Interviewer: The target is a MobA/MobL protein domain-containing protein from the Terrabacteria group.

Target sequence: MALFHLSVTQTKRSAGQSAIASAAYRAGERLYSEYYGEYSDYTRKGGVICSDILLPSHAPPEYADRQTLWNAVEKAERGKNAQLAYSFDIALQNEFSLEENIALARRFLLENFVSRGMVVDFAVHQPDWEDGGIPNPHFHVLCPIRPHRAGR

Starting minibinder: MKFKITINIEAENDKESVFKTMSMAFDVMMDIVEKVEDGLFQDASMTFKGEGYIWLVDVDVEEKEN

Folding the sequences together gives this model.
């Protein structure tokens, strides 16, 4: 028996959140926000195992670049109250190898997110190795909220 | 409006069961997201048995704007 955990919330500009900052933090990268005119640099963050962007067939191929994708999202959303993205947090299984968990996450995202036309920016985290704690493998998913979807 | 939806399920952990459970949980989650965004769902805390498993579902909606 295992406990499965899945949660979702939004990234909103009005809450002081930046899609670029959120994506940089989850991927452990340094990204530039054109909207804010600043870098978010999380390259020294530990525990990020891998990250990738998965695109549905109709998405612009340049969205495979994390900085390009999230600047496009921030540019397209109007106003200081914009809802920019869905943010998911999803548990993986300690009983599976790292390779198995990555394969599980990728299959799940392809068959449930990308198949619905969602653009996916995901990162697999396992922060416990450096701290000597109990393994807690999980992955984060950041998906743009399309302007039309919010009933605009 | 801001929301957080959390689903916890106690289920079997073989590889096929894990994938199916994650997929079912995602389907339920996206149904709830749609209802929350349409204003048809509000704060709720639910425990129920579905597909032979125990589900814990929490919906938290912050009503700043619709």

All structures and binding outcomes discussed here are computed, not measured.

What does the first trial, K2R/T6S, do to the binder?

Designer: It scores about level with the starting design, which remains the current lead. Both changes sit in the binder's first strand. Arginine, like lysine, only grazes target Q10 and K12. Serine lacks threonine's methyl group and gives up the packing against target S7, apparently at little cost.

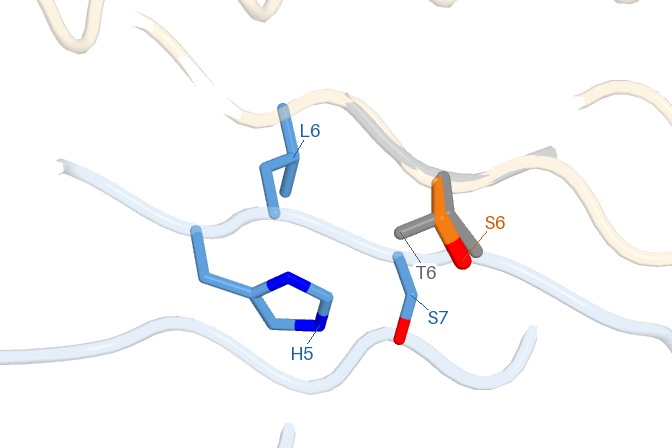
T6S beside target H5, L6 and S7, with the old side chain in gray, the new one in orange and target residues in blue. In every panel, a dashed line is a polar contact in that particular model; the discussion ignores those that don't recur across predictions.

Interviewer: How does M1F/V33I fare?

Designer: It is predicted to impair binding. Binder M1 makes backbone hydrogen bonds to target Q10 and K12, whereas F1 bonds to target Q83 instead. In the binder's helix, the larger I33 reaches target V8 as well as Y86, but binder M30 loses target F88. Either change could be responsible.

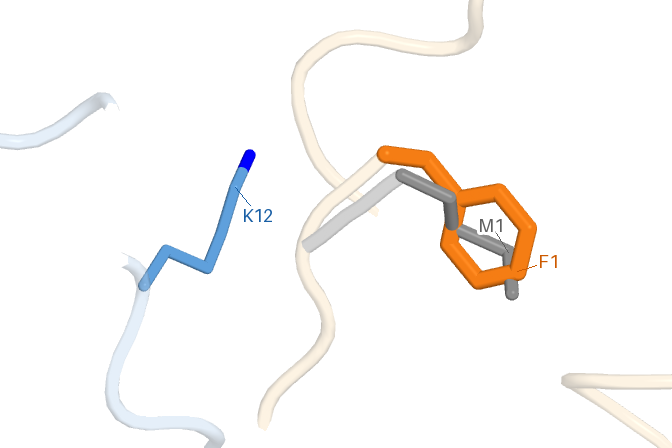
M1F with target K12.

Interviewer: What about I7T/A11L?

Designer: That scores far below the current lead. Binder I7 and A11 pair backbone to backbone with target L6 and A2. After the changes, T7 pairs with target F4, L11 hardly makes contact, and binder M1 and F3 lose backbone bonds too. This suggests that the strand slips out of its original alignment.

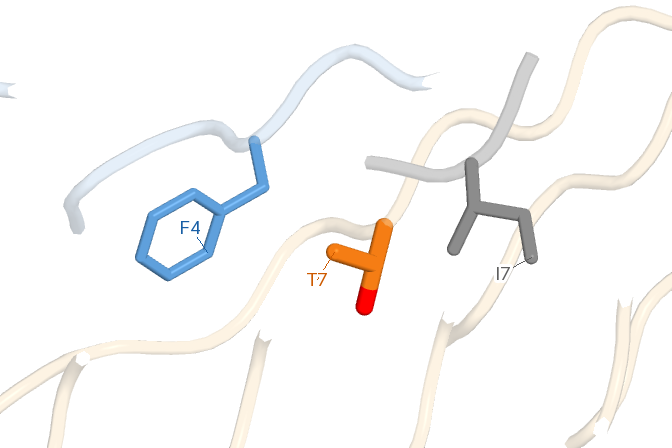
I7T near target F4, with the old binder laid onto the new pose.

Interviewer: And K2Q/F19Y?

Designer: Predicted binding is essentially unchanged. Binder Q2 gains hydrogen bonds to target T9 and Q10. In the helix, Y19 keeps phenylalanine's packing against target L104, R107 and F108, and adds hydrogen bonds to E111 and N112. Such bonds may gain little because they replace bonds to water. Neither change is kept.

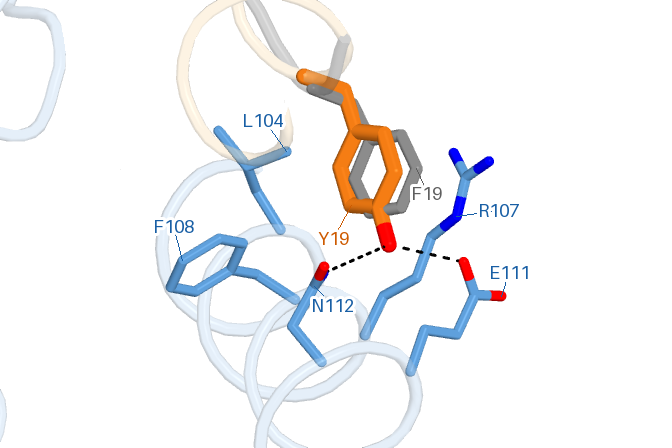
F19Y among target L104, R107, F108, E111 and N112.

Interviewer: What happens with F3L/E12M?

Designer: This is expected to be a weaker binder. Binder F3 lies against target Q10 and Y86 and makes backbone bonds to T9 and Q10; leucine retains only the Q10 packing. Loop position 12 scarcely meets the target either way, so losing the aromatic ring is the likelier cause, though it is not tested alone.

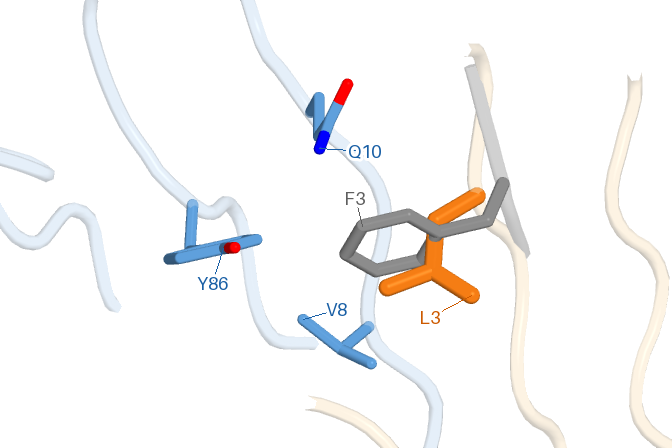
F3L beside target V8, Q10 and Y86.

Interviewer: Where does I5L/T21L land?

Designer: It scores below the current lead. Binder position 5 still pairs with and rests against target V8, and helix position 21 still meets target F4, so the local contacts don't explain it. Nearby, binder M1 and F3 lose their backbone bonds to target Q10, hinting at a loosened strand end.

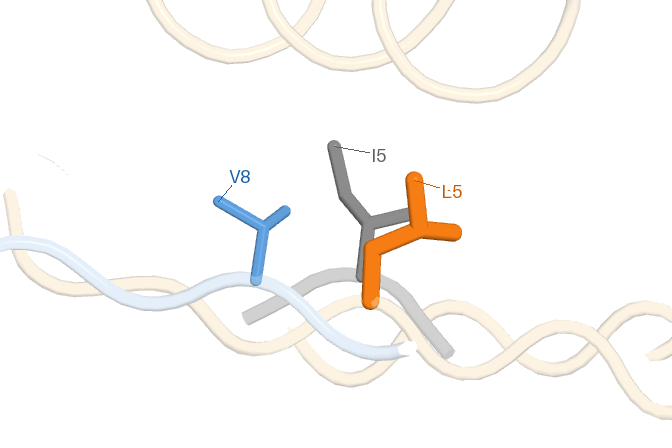
I5L next to target V8.

Interviewer: What comes of M22L/M29I?

Designer: The pair is predicted to improve binding, and it becomes the current lead. In the helix, L22 keeps target F4 and F108 but loses L104 and F139, while I29 keeps target L6, S7 and V8 but loses F88. The binder's strand gains packing against target L3, F4 and T9. Branched side chains, shorter and less flexible than methionine, may let it settle better, though I can't separate their contributions.

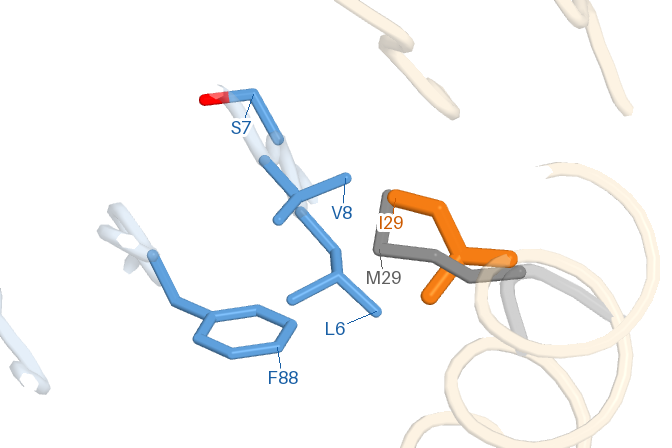
M29I with target L6, S7, V8 and F88.

Interviewer: On that background, what does T6A/E65D do?

Designer: It scores about the same and is not kept. Alanine gives up threonine's packing against target S7, as serine does. Binder position 65, in the tail, has no persistent target contact with either acidic residue.

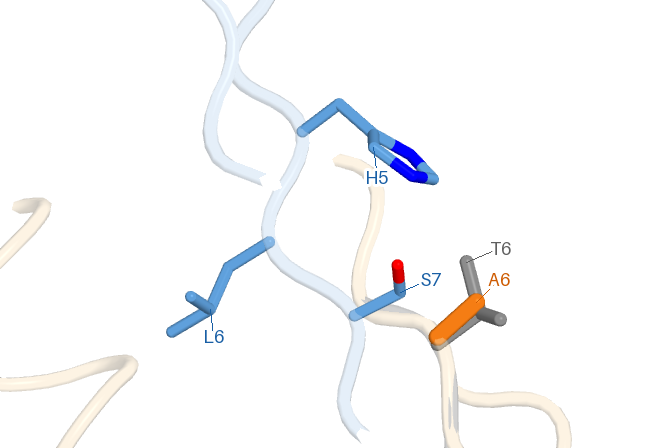
T6A beside target H5, L6 and S7.

Interviewer: How about E12K/D27S?

Designer: Expected binding holds steady, and the current lead stays. Reversing the charge at binder position 12 leaves its glancing contacts as they are. In the helix, S27 loses aspartate's salt bridge to target R116, which suggests that this bridge is dispensable.

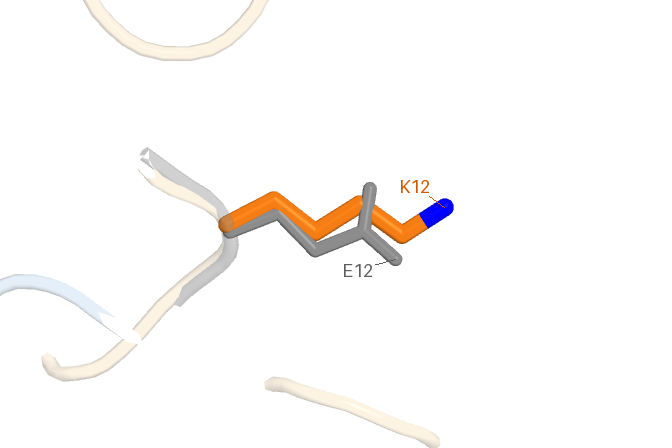
E12K, with no target residue close enough to be drawn.

Interviewer: What is the result for I5K/K64R?

Designer: It is expected to be a much weaker binder. K5 loses both the backbone pairing and the packing that isoleucine has with target V8. The binder shifts, and its F41 now meets target V8 and T9. Since position 64 has no lasting contact either way, I suspect the charge placed at a hydrophobic site.

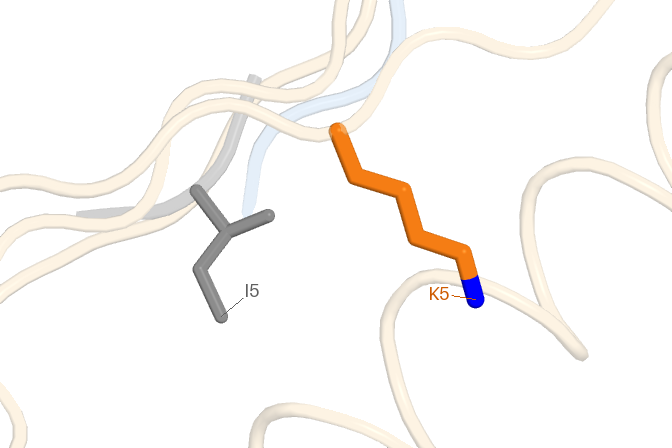
I5K, with the old binder laid onto the new pose and no target residue near enough to be drawn.

Interviewer: And I5L/N8E?

Designer: It scores far below the current lead. Binder L5 keeps its contacts with target V8, and E8 still hydrogen-bonds to target H5, so those contacts don't explain the drop. Binder F3 and T6, however, lose contacts along the target's strand. Both trials containing I5L fare poorly, perhaps because isoleucine's branching near the backbone suits a strand better, but neither isolates it.

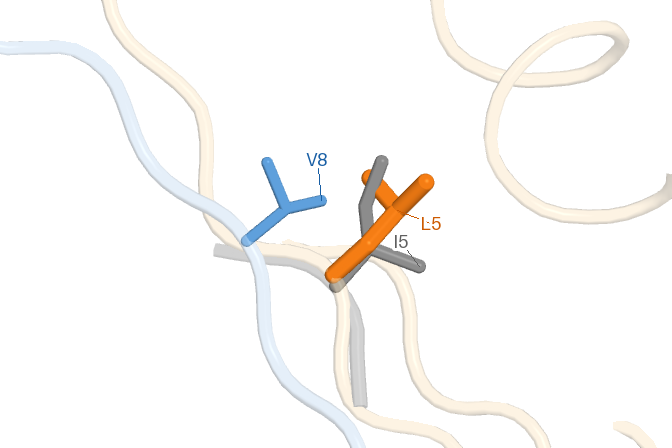
I5L with target V8.

Interviewer: What does T6A/S45V give?

Designer: No appreciable difference in predicted binding, so the current lead stands. Binder A6 again loses the packing against target S7. Position 45, on the binder's second strand, makes no consistent target contact as serine or valine.

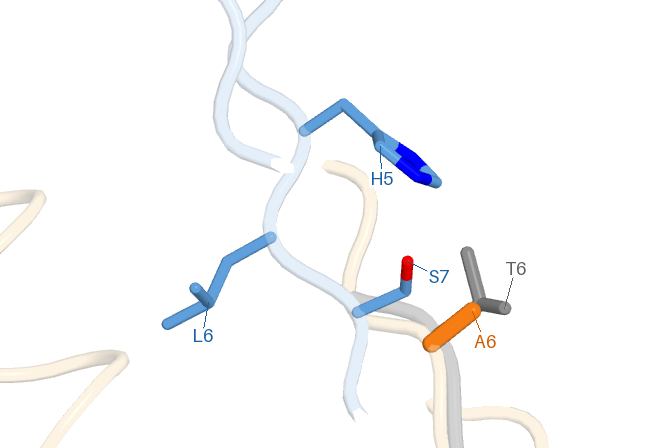
T6A near target H5, L6 and S7.

Interviewer: How does K2R/D14S compare?

Designer: It scores on a par with the current lead and is set aside. Binder R2 now rests against target K12, which lysine only brushes, without evident benefit. Loop position 14 skims target F96 with or without its charge.

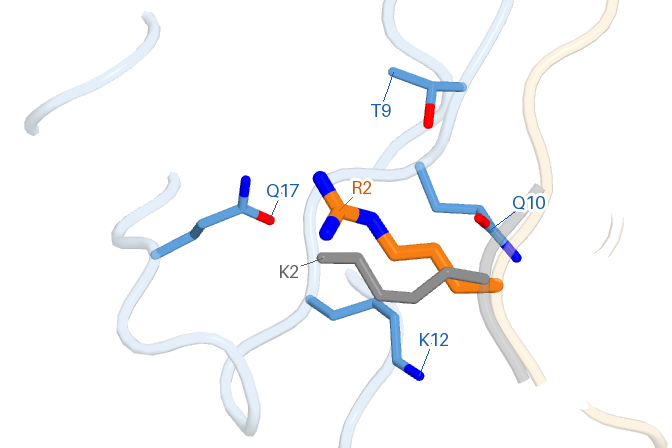
K2R with target T9, Q10, K12 and Q17.

Interviewer: What about F3W/F19D?

Designer: It scores above the current lead and takes its place. Tryptophan keeps phenylalanine's packing against target T9, Q10 and Y86 and adds V8, though the backbone bond to Q10 goes. D19 gives up packing against target L104, F108 and E111 but forms a salt bridge with R107, despite the like charge of E111 nearby. Binder N13 also gains a hydrogen bond to target Q93. The larger ring, the charge pair or both could account for the gain.

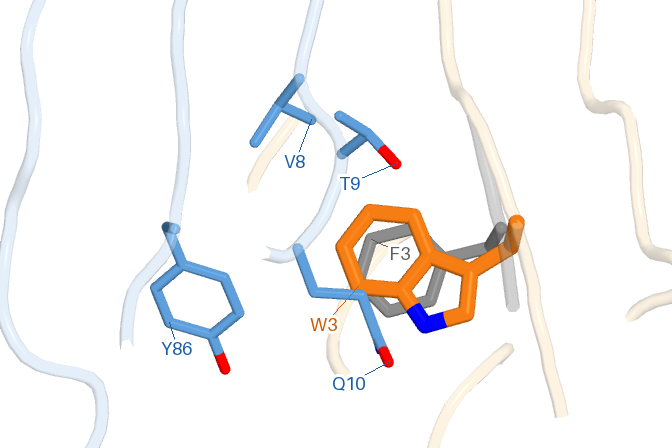
F3W among target V8, T9, Q10 and Y86.

Interviewer: From there, what does K4L/L22I do?

Designer: It is predicted to impair binding severely. In the current lead, K4 lies against target T9, and L22 sits among target F4, L104 and F108. The variant cannot be placed reliably, so there are no new contacts to read. Isoleucine may fit that hydrophobic patch or the helix poorly, but K4L could also be responsible.

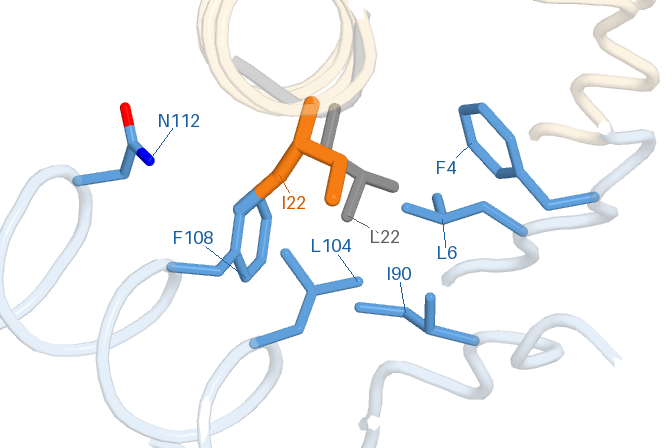
L22I with target F4, L6, I90, L104, F108 and N112.

Interviewer: How does N8Y/E37N turn out?

Designer: A weaker binder is expected. Y8 lies against target H5 without asparagine's hydrogen bond. In the helix, the shorter N37 loses glutamate's hydrogen bond and packing with target Y86. Either loss could matter.

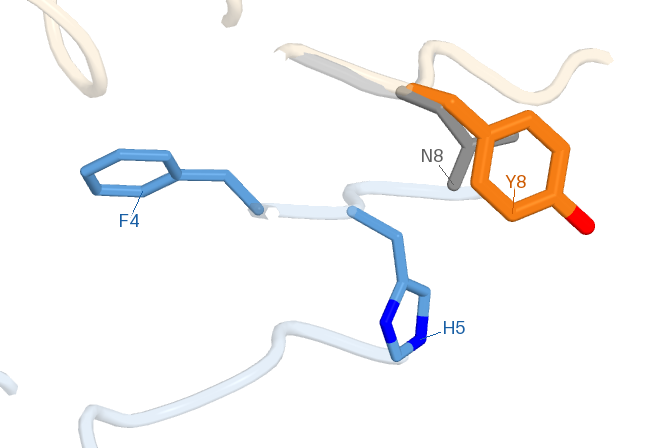
N8Y beside target F4 and H5.

Interviewer: And W3F/E63D?

Designer: It scores about even, so the current lead keeps W3. Phenylalanine covers the same target residues and restores the backbone bond to target Q10, while binder position 63 has no stable contact. Either ring seems to serve, which points to F19D as the likelier source of the earlier gain, provided E63D is neutral.

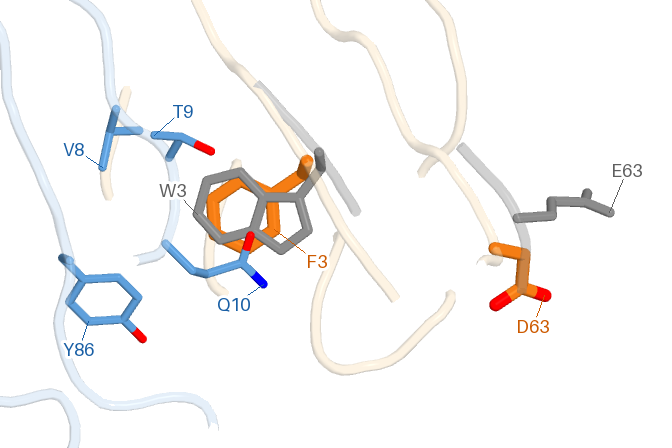
W3F/E63D, with target V8, T9, Q10 and Y86.

Interviewer: What happens with M1E/F26E?

Designer: The variant scores far below the current lead. Binder F26 normally nestles among target F88, F108, N112, F113 and R116, and M1 makes a backbone bond to target K12. With the glutamates, no dependable bound arrangement emerges. Putting a charge in that largely aromatic pocket is the plausible cause, although M1E may contribute.

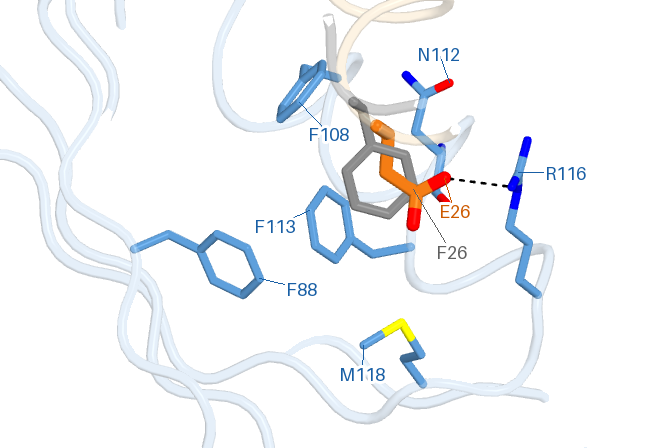
F26E with target F88, F108, N112, F113, R116 and M118.

Interviewer: What does N8I/A25V do?

Designer: It is predicted to impair binding. I8 touches target H5, but its side chain cannot hydrogen-bond as asparagine's does. V25 meets target L6 as alanine does, while binder I5, D19 and L22 lose packing against target V8, R107 and F4, respectively. The missing bond or extra bulk under the helix may be to blame.

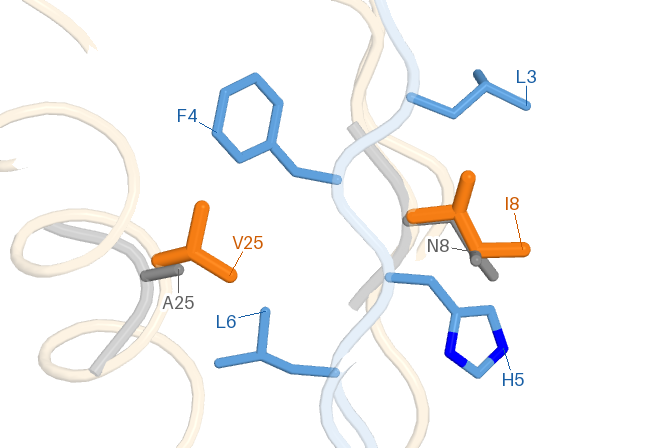
N8I/A25V with target L3, F4, H5 and L6.

Interviewer: Which design is best overall?

Designer: The one carrying F3W/F19D/M22L/M29I. It is expected to be a stronger binder than the start, and its interface is modelled with confidence.

Final sequence: MKWKITINIEAENDKESVDKTLSMAFDVIMDIVEKVEDGLFQDASMTFKGEGYIWLVDVDVEEKEN

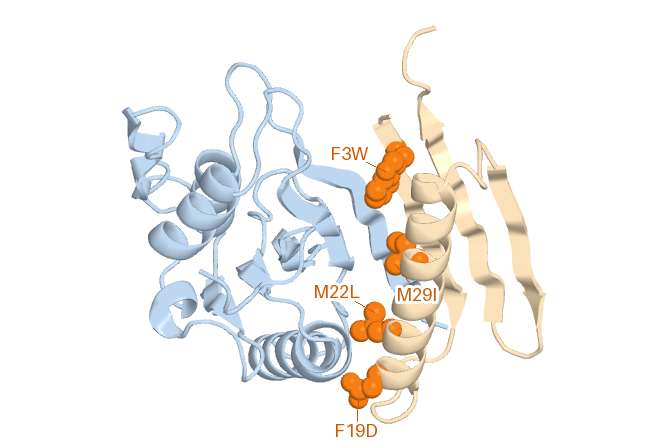
The whole final complex, with the target in pale blue, the binder in pale orange and side chains that differ from the start as orange spheres.

Interviewer: What does this target want from a binder?

Designer: The predictions favor a strand whose positions 5, 7, 9 and 11 pair with the backbone of target V8, L6, F4 and A2. They favor an aromatic ring at binder position 3, isoleucine at 5 and 7, alanine at 11, and asparagine at 8 facing target H5.

Alongside it, they favor a helix covering the target's hydrophobic face, with leucine at 22, a small residue at 25, phenylalanine at 26 and isoleucine at 29. Aspartate at 19 can pair with target R107, and glutamate at 37 reaches target Y86. Binder positions 2, 6, 14, 27 and 45 tolerate the substitutions tried.

Because the changes come in pairs, advice on single positions is inference. With that limit, the predictions argue against charges at binder positions 5 and 26, against disturbing the strand pairing, and against assuming that leucine and isoleucine are interchangeable at 5 or 22.